User: The target is an ATPase from Gammaproteobacteria, possibly just one domain: MSDSSAVIRTERAAFEQQTDGWKVMLERELATVPAQVWTWLTDPDHLRQWLAPGEMDLSPGGRVRIEFEMSGEPIDSHIIELEPERHLTYSWSNGDAPRRPLRWDLAPTNSGTRLTLTIGLLPEDQIAISAAGWDAHLQMLEAAVAGVPLSFPVARFKESRSRFEEALSASP

The starting nanobody is: QVQLVESGGGLVQAGGSLRLSCAASGFTLSPTELAWYRQAPGKEREWVAAIELYLLIIKYADSVKGRFTISRDNAKNTVYLQMNSLKPEDTAVYYCYVESDDDYWGQGTQVTVSA

Predicted complex (target, then binder):
């Protein structure tokens, strides 16, 4: 029997427990074509406007490096899956272990692009905060694409985290 | 009421190691950042290391990078600072900091590194 874990759905996110951890899905509709959205996920000049300075070797197994301000442990991993302008997966980690897959999917729509972010292999205590953090960065992405970049929206992040924590603590 | 209690400070010779612990007790609202700060005599409090929880980004001040390691144990509601290769200039009161709806500070623990 397939182990179909219950999916917890909110307006902003879907959460699914899997064998090795949790998966979170976040979705945005962006008012531009997939080719343009792709540049916002991969081009260093665009990445710095909504996420952090970074660069990617867009080839199978290519290197991904994203370095937030201050000395630390950068995201430094490799591309797991790649189809230009359609999907991209790499690990959100320093090194490829432990693996923390981050998958982007782009689908054309009549009004632009449906962008889906899937965050996998999350431990239970990281689900809500990771979903809220990426939800906040997706808001920054949407603003940057519209030409009006924003700073990290702290108040909205805290609100989203609280709502996600409430949804997840309600027993299945 | 949230309380942060540091422990593990003390006197150590240069080149030695110490492990600081910060245990949170009471009700702690959804933290967004866990950090260590320090204040040497006659100086302003300075940031040392942090874990930004929303994207799991670990950050260090240049002066401690490679020597100090910040970590957490969620099950024990505890954050740690492993300090290796200690130098006299690391002498300071070390403070645990938790960012949440409000900012929470510990009372501090003294670290003294003798030549």
């Amino acid at each position: 029997m397939s182990d179909s874990s219950a999916v917890i759905r909110t307006e902003r996110a879907a959460f699914e427990q899997q064998t090795d951890g949790w998966k979170v899905m976040l979705e945005r509709e962006l008012a531009t074509v997939p080719a343009q959205v792709w540049t916002w996920l991969t081009d260093p000049d665009h990445l710095r406007q909504w996420l952090a300075p970074g660069e990617m070797d867009l080839s199978p197994g290519g290197r991904v490096r994203i370095e937030f301000e201050m000395s630390g442990e950068p995201i430094d991993s490799h591309i797991i899956e790649l189809e230009p302008e359609r999907h991209l997966t790499y690990s959100w980690s320093n090194g490829d272990a432990p693996r923390r897959p981050l998958r982007w999917d782009l689908a054309p729509t009549n009004s632009g692009t449906r962008l889906t972010l899937t965050i996998g292999l999350l431990p239970e205590d990281q689900i809500a905060i990771s979903a809220a953090g990426w939800d906040a960065h997706l808001q920054m992405l949407e603003a940057a694409v519209a030409g009006v970049p924003l700073s990290f929206p702290v108040a909205r992040f805290k609100e989203s985290r609280s709502r996600f924590e409430e949804a997840l603590s309600a027993s299945p | 009421q949230v309380q942060l209690v540091e422990s593990g400070g003390g006197l150590v010779q240069a080149g030695g190691s110490l492990r600081l612990s910060c245990a949170a007790s009471g009700f702690t609202l959804s933290p967004t950042e866990l950090a260590w700060y320090r204040q040497a005599p006659g100086k302003e409090r300075e940031w040392v290391a942090a874990i930004e929880l929303y994207l799991l980004i670990i950050k260090y001040a240049d002066s401690v990078k490679g020597r100090f390691t910040i970590s957490r144990d969620n099950a024990k509601n505890t954050v740690y600072l492993q300090m290796n290769s200690l130098k006299p200039e690391d002498t300071a009161v070390y403070y645990c900091y938790v960012e949440s709806d409000d900012d929470y500070w510990g009372q501090g623990t003294q670290v003294t590194v003798s030549a």

Where do they meet?

Expert: The target offers a largely nonpolar patch around F68, W92, I129, G133 and F157, bordered by a loop carrying M70 and by charged helix residues such as R161 and E165. The nanobody mainly uses CDR1 and CDR2. Numbering is sequential along each chain, not an antibody scheme. All structures and changes in binding here are computed, not measured.

User: What does L29R in CDR1 do?

Expert: Predicted binding is essentially unchanged, so the start remains the working design. Leucine has no stable contact. Arginine forms a salt bridge with the target's E165 and a hydrogen bond with S162, but lies against the like-charged R161, which may offset the gain.

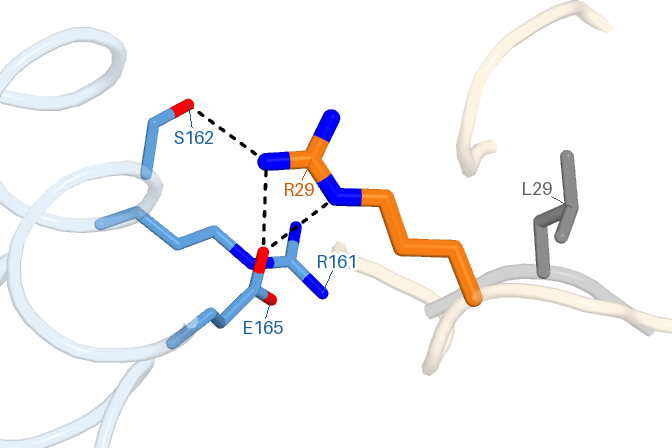
L29R is overlaid near target R161, S162 and E165, with old side chains gray, new ones orange and target residues blue. Only one of the repeated predictions is pictured each time, with dashes for its possible hydrogen bonds; the description keeps to bonds found in a majority of the models.

User: And L29R together with S30L?

Expert: Predicted binding is improved, and this candidate becomes the working design. R29 again pairs with the target's E165. L30 keeps serine's backbone hydrogen bond to R161 and adds packing against D125 and Q126. Since L29R alone is neutral, the leucine seems to make the difference, at least alongside R29.

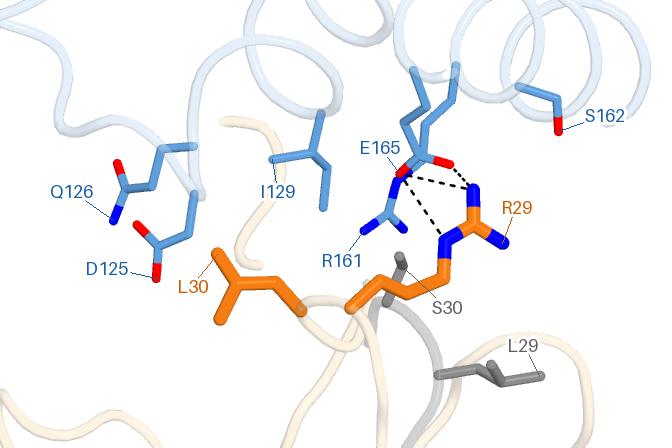
S30L and L29R are overlaid near target D125, Q126, R161 and E165.

User: What about P31Y in CDR1 with K59S in CDR2?

Expert: Predicted binding is greatly reduced. Originally, P31 grazes the target's I129 and R161, and K59 rests on M70. The candidate has no reliable placement, so neither its contacts nor the responsible replacement can be identified.

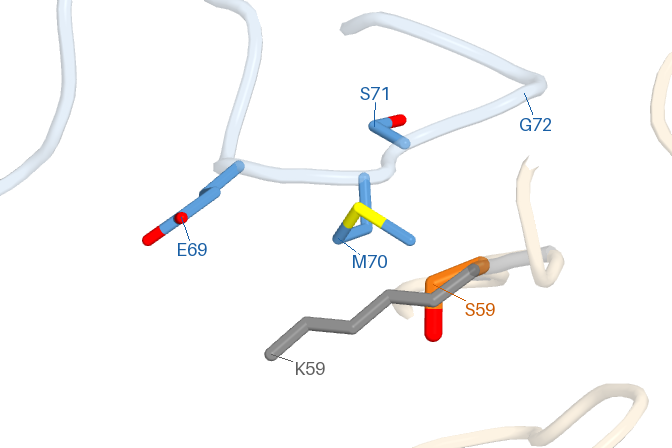
K59S is overlaid on the earlier pose near target E69, M70, S71 and G72.

User: And K59G by itself?

Expert: It reduces predicted binding. Glycine only brushes the target's M70 loop, and the binder's Y60 and K65 lose their hydrogen bonds to that loop's backbone. Lysine's long hydrocarbon stem probably helps seat this edge.

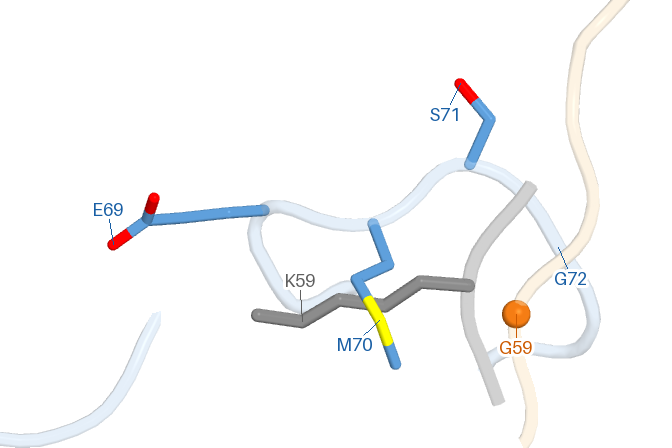
K59G is shown beside target M70, S71 and G72.

User: How does Y54I in CDR2 fare?

Expert: Predicted binding improves, and the working design takes it. Isoleucine keeps tyrosine's contacts with the target's I129, G133 and F157, though not F152, while binder I57 gains I75. A compact nonpolar side chain may settle into this patch more easily.

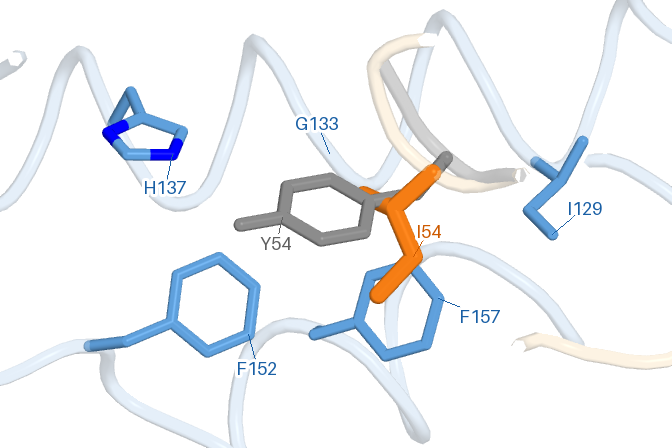
Y54I is shown among target I129, G133, F152 and F157.

User: What about L53R and I57L, both in CDR2?

Expert: Predicted binding is reduced. R53 hydrogen-bonds to the target's Q126, which leucine only skims. However, L57 retains just F68 from isoleucine's contacts with F68, I75 and W92. Branching position may matter in that pocket, although the two effects cannot be separated.

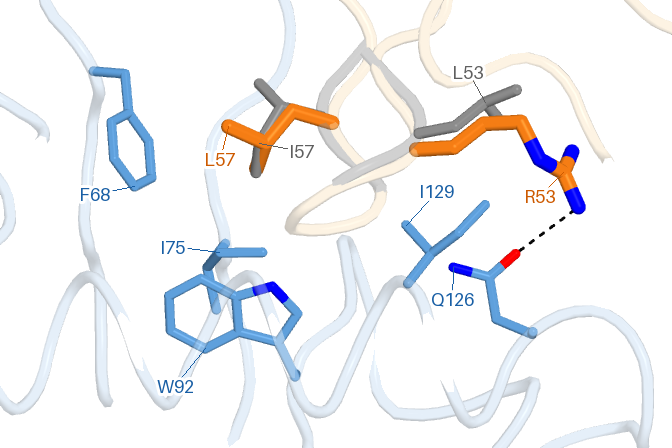
I57L and L53R are shown with target F68, I75, W92 and Q126.

User: And R29Q with L30Y?

Expert: The pair sharply reduces predicted binding. No dependable pose emerges. Glutamine cannot reproduce R29's salt bridge to the target's E165, and tyrosine may be too bulky for L30's place beside Q126, but both explanations are tentative.

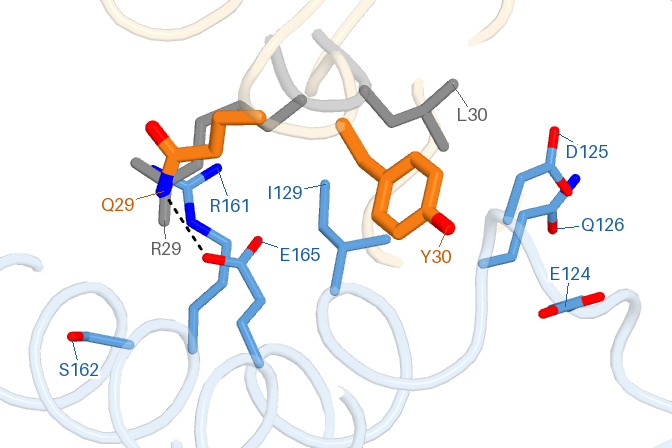
L30Y and R29Q are shown near target Q126, R161 and E165.

User: What does L30Q do alone?

Expert: Predicted binding is reduced. The backbone bond to the target's R161 survives, but the side chain shifts from Q126 to D125, and framework W47 loses the target's M70. Leucine's nonpolar shape apparently suits this spot better.

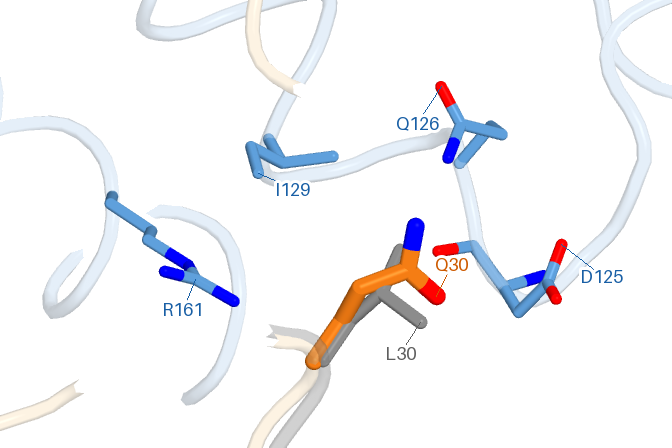
L30Q is shown near target D125, Q126 and R161.

User: How about L56Q with S100D in CDR3?

Expert: Predicted binding is about the same, so neither is kept here. Q56 still leans on the target's R100 and trades leucine's packing on Q126 for a hydrogen bond. Binder position 100 finds no lasting partner as either serine or aspartate.

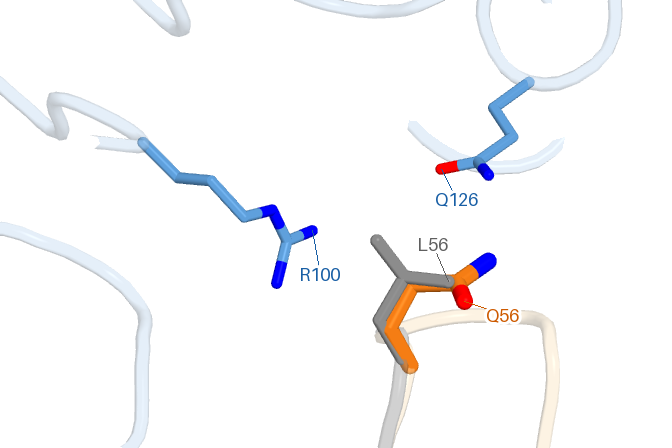
L56Q is shown beside target R100 and Q126.

User: And I54E with I58N in CDR2?

Expert: Together they reduce predicted binding. N58 adds a hydrogen bond to the target's E73, which isoleucine only rests against. E54 keeps G133 and F157 but loses I129, and binder K59 leaves M70. Placing a charge in a nonpolar patch is a plausible cost.

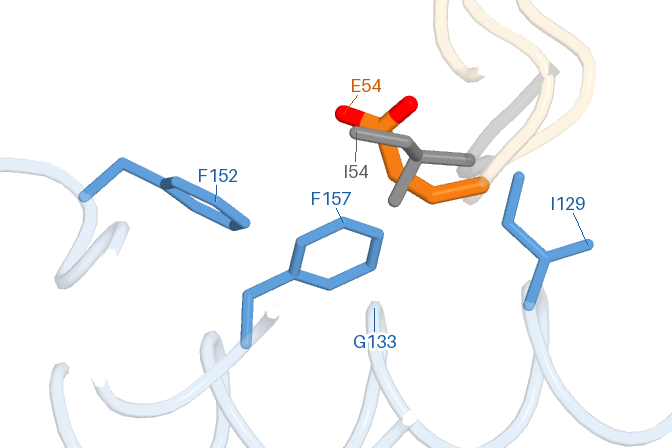
I54E is shown among target I129, G133 and F157.

User: What if L53N accompanies L56Q and S100D?

Expert: Predicted binding is improved, and all three enter the working design. D100 now forms a salt bridge with the target's R161, while Q56 stays on R100. N53, like leucine, hardly reaches I129. The other two replacements are neutral without it, so asparagine may help indirectly, perhaps through loop shape.

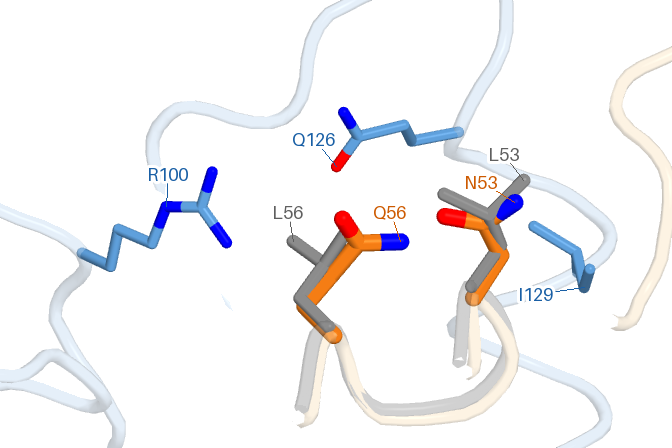
L56Q and L53N are shown near target R100, Q126 and I129.

User: What about L30S, N53G and I54Y?

Expert: Predicted binding is heavily reduced, which the contacts do not explain. S30 keeps the backbone bond to the target's R161, G53 still skims I129, and Y54 even adds I129 to isoleucine's partners. The combination does undo two earlier favorable replacements, and glycine may loosen CDR2.

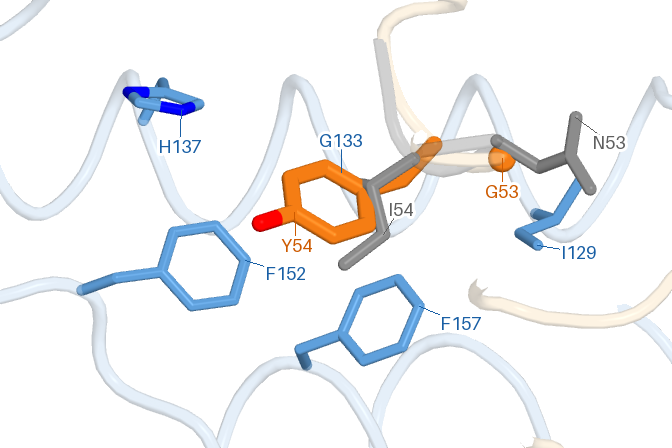
I54Y and N53G are shown near target I129, G133, F152 and F157.

User: And K59E?

Expert: There is a large reduction in predicted binding. Glutamate leaves the target's M70 and only grazes F68 and S71, while binder I58 and Y60 lose backbone hydrogen bonds to that loop. Repulsion from the target's E69 and E73 may compound the lost packing.

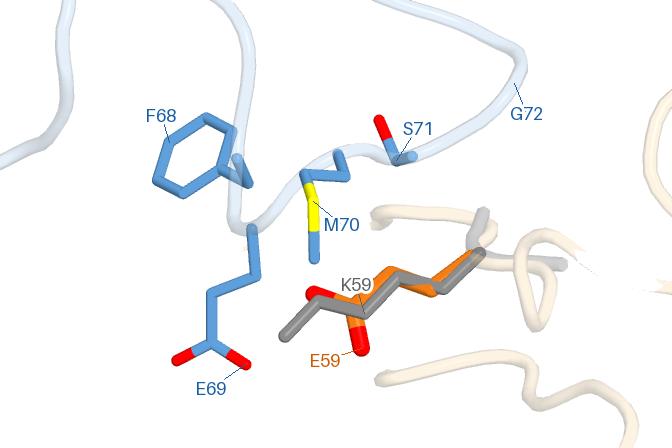
K59E is shown beside target F68, E69, M70 and S71.

User: How do T32V in CDR1, I54L and K59Y fare?

Expert: Predicted binding is greatly reduced. The nanobody adopts a different pose: position 32 moves from the target's F157 to I129, position 54 from the F157 patch to W92 and Q126, and position 59 from M70 to F152, V154 and F157. No single replacement can be blamed.

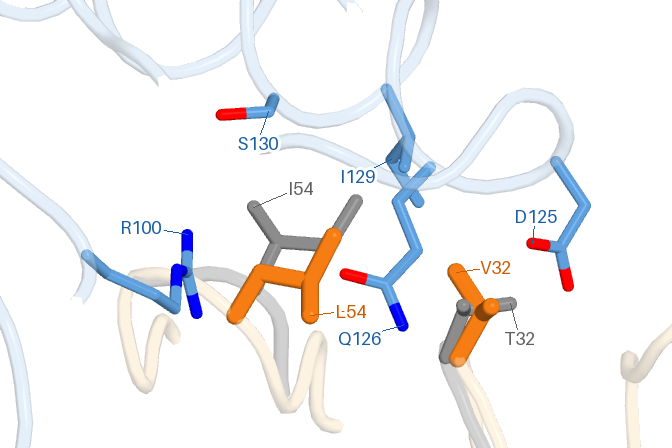
I54L and T32V are overlaid near target R100, Q126 and I129.

User: What about L30I, P31F and T32M?

Expert: This candidate shows reduced predicted binding. I30 keeps the backbone bond to the target's R161 and adds I129, F31 touches I129 as lightly as proline, and M32 stays on F157. These contacts leave the loss unexplained, though removing proline could relax CDR1.

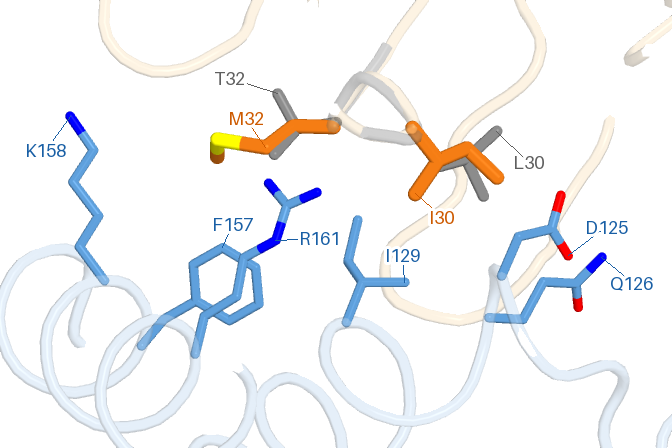
L30I and T32M are shown near target I129, F157 and R161.

User: And N53L with I58T?

Expert: Predicted binding is reduced. T58 adds hydrogen bonds to the backbone of the target's G72 and E73, and L53 stays marginal at I129, but binder D100 loses its salt bridge to R161. That fits an indirect role for N53, without isolating it.

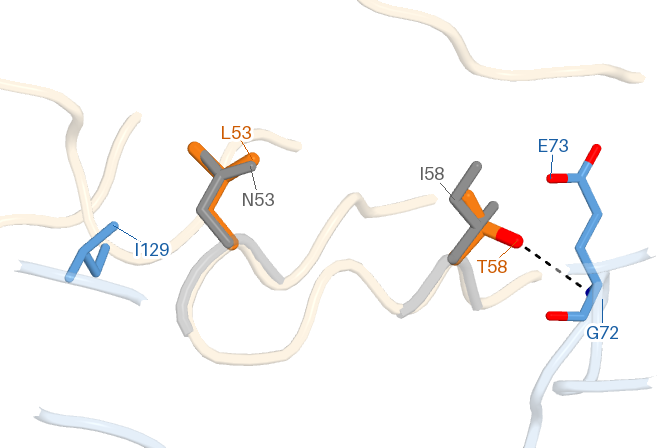
I58T and N53L are shown near target G72, E73 and I129.

User: Which design comes out best?

Expert: The working design carrying L29R, S30L, L53N, Y54I, L56Q and S100D. Its predicted binding is greatly improved over the start, and its interface is modelled with confidence.

Its sequence is: QVQLVESGGGLVQAGGSLRLSCAASGFTRLPTELAWYRQAPGKEREWVAAIENILQIIKYADSVKGRFTISRDNAKNTVYLQMNSLKPEDTAVYYCYVEDDDDYWGQGTQVTVSA

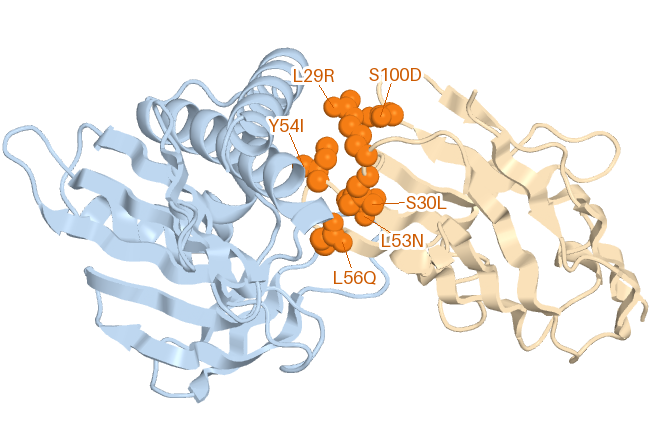
The whole complex shows the target in pale blue, the binder in pale orange and the changed side chains as orange spheres.

User: What does this target want from a binder?

Expert: The predictions favor an aliphatic CDR2 core: I54 against the target's G133, F152 and F157, I57 against F68, I75 and W92, and L55, never varied, against W92, W134 and H137. They favor lysine's long side chain at 59, resting on the target's M70, with binder I58, Y60 and K65 hydrogen-bonding to that loop.

At the charged edge, they favor R29 paired with the target's E165 and D100 with R161, in combination with leucine at 30 and asparagine at 53. Position 56 tolerates leucine or glutamine.

They argue against shortening or reversing the charge of K59 and against glutamine at 30. With less certainty, since these come in combinations, they also disfavor a negative charge at 54 and aromatic residues at 30 or 31.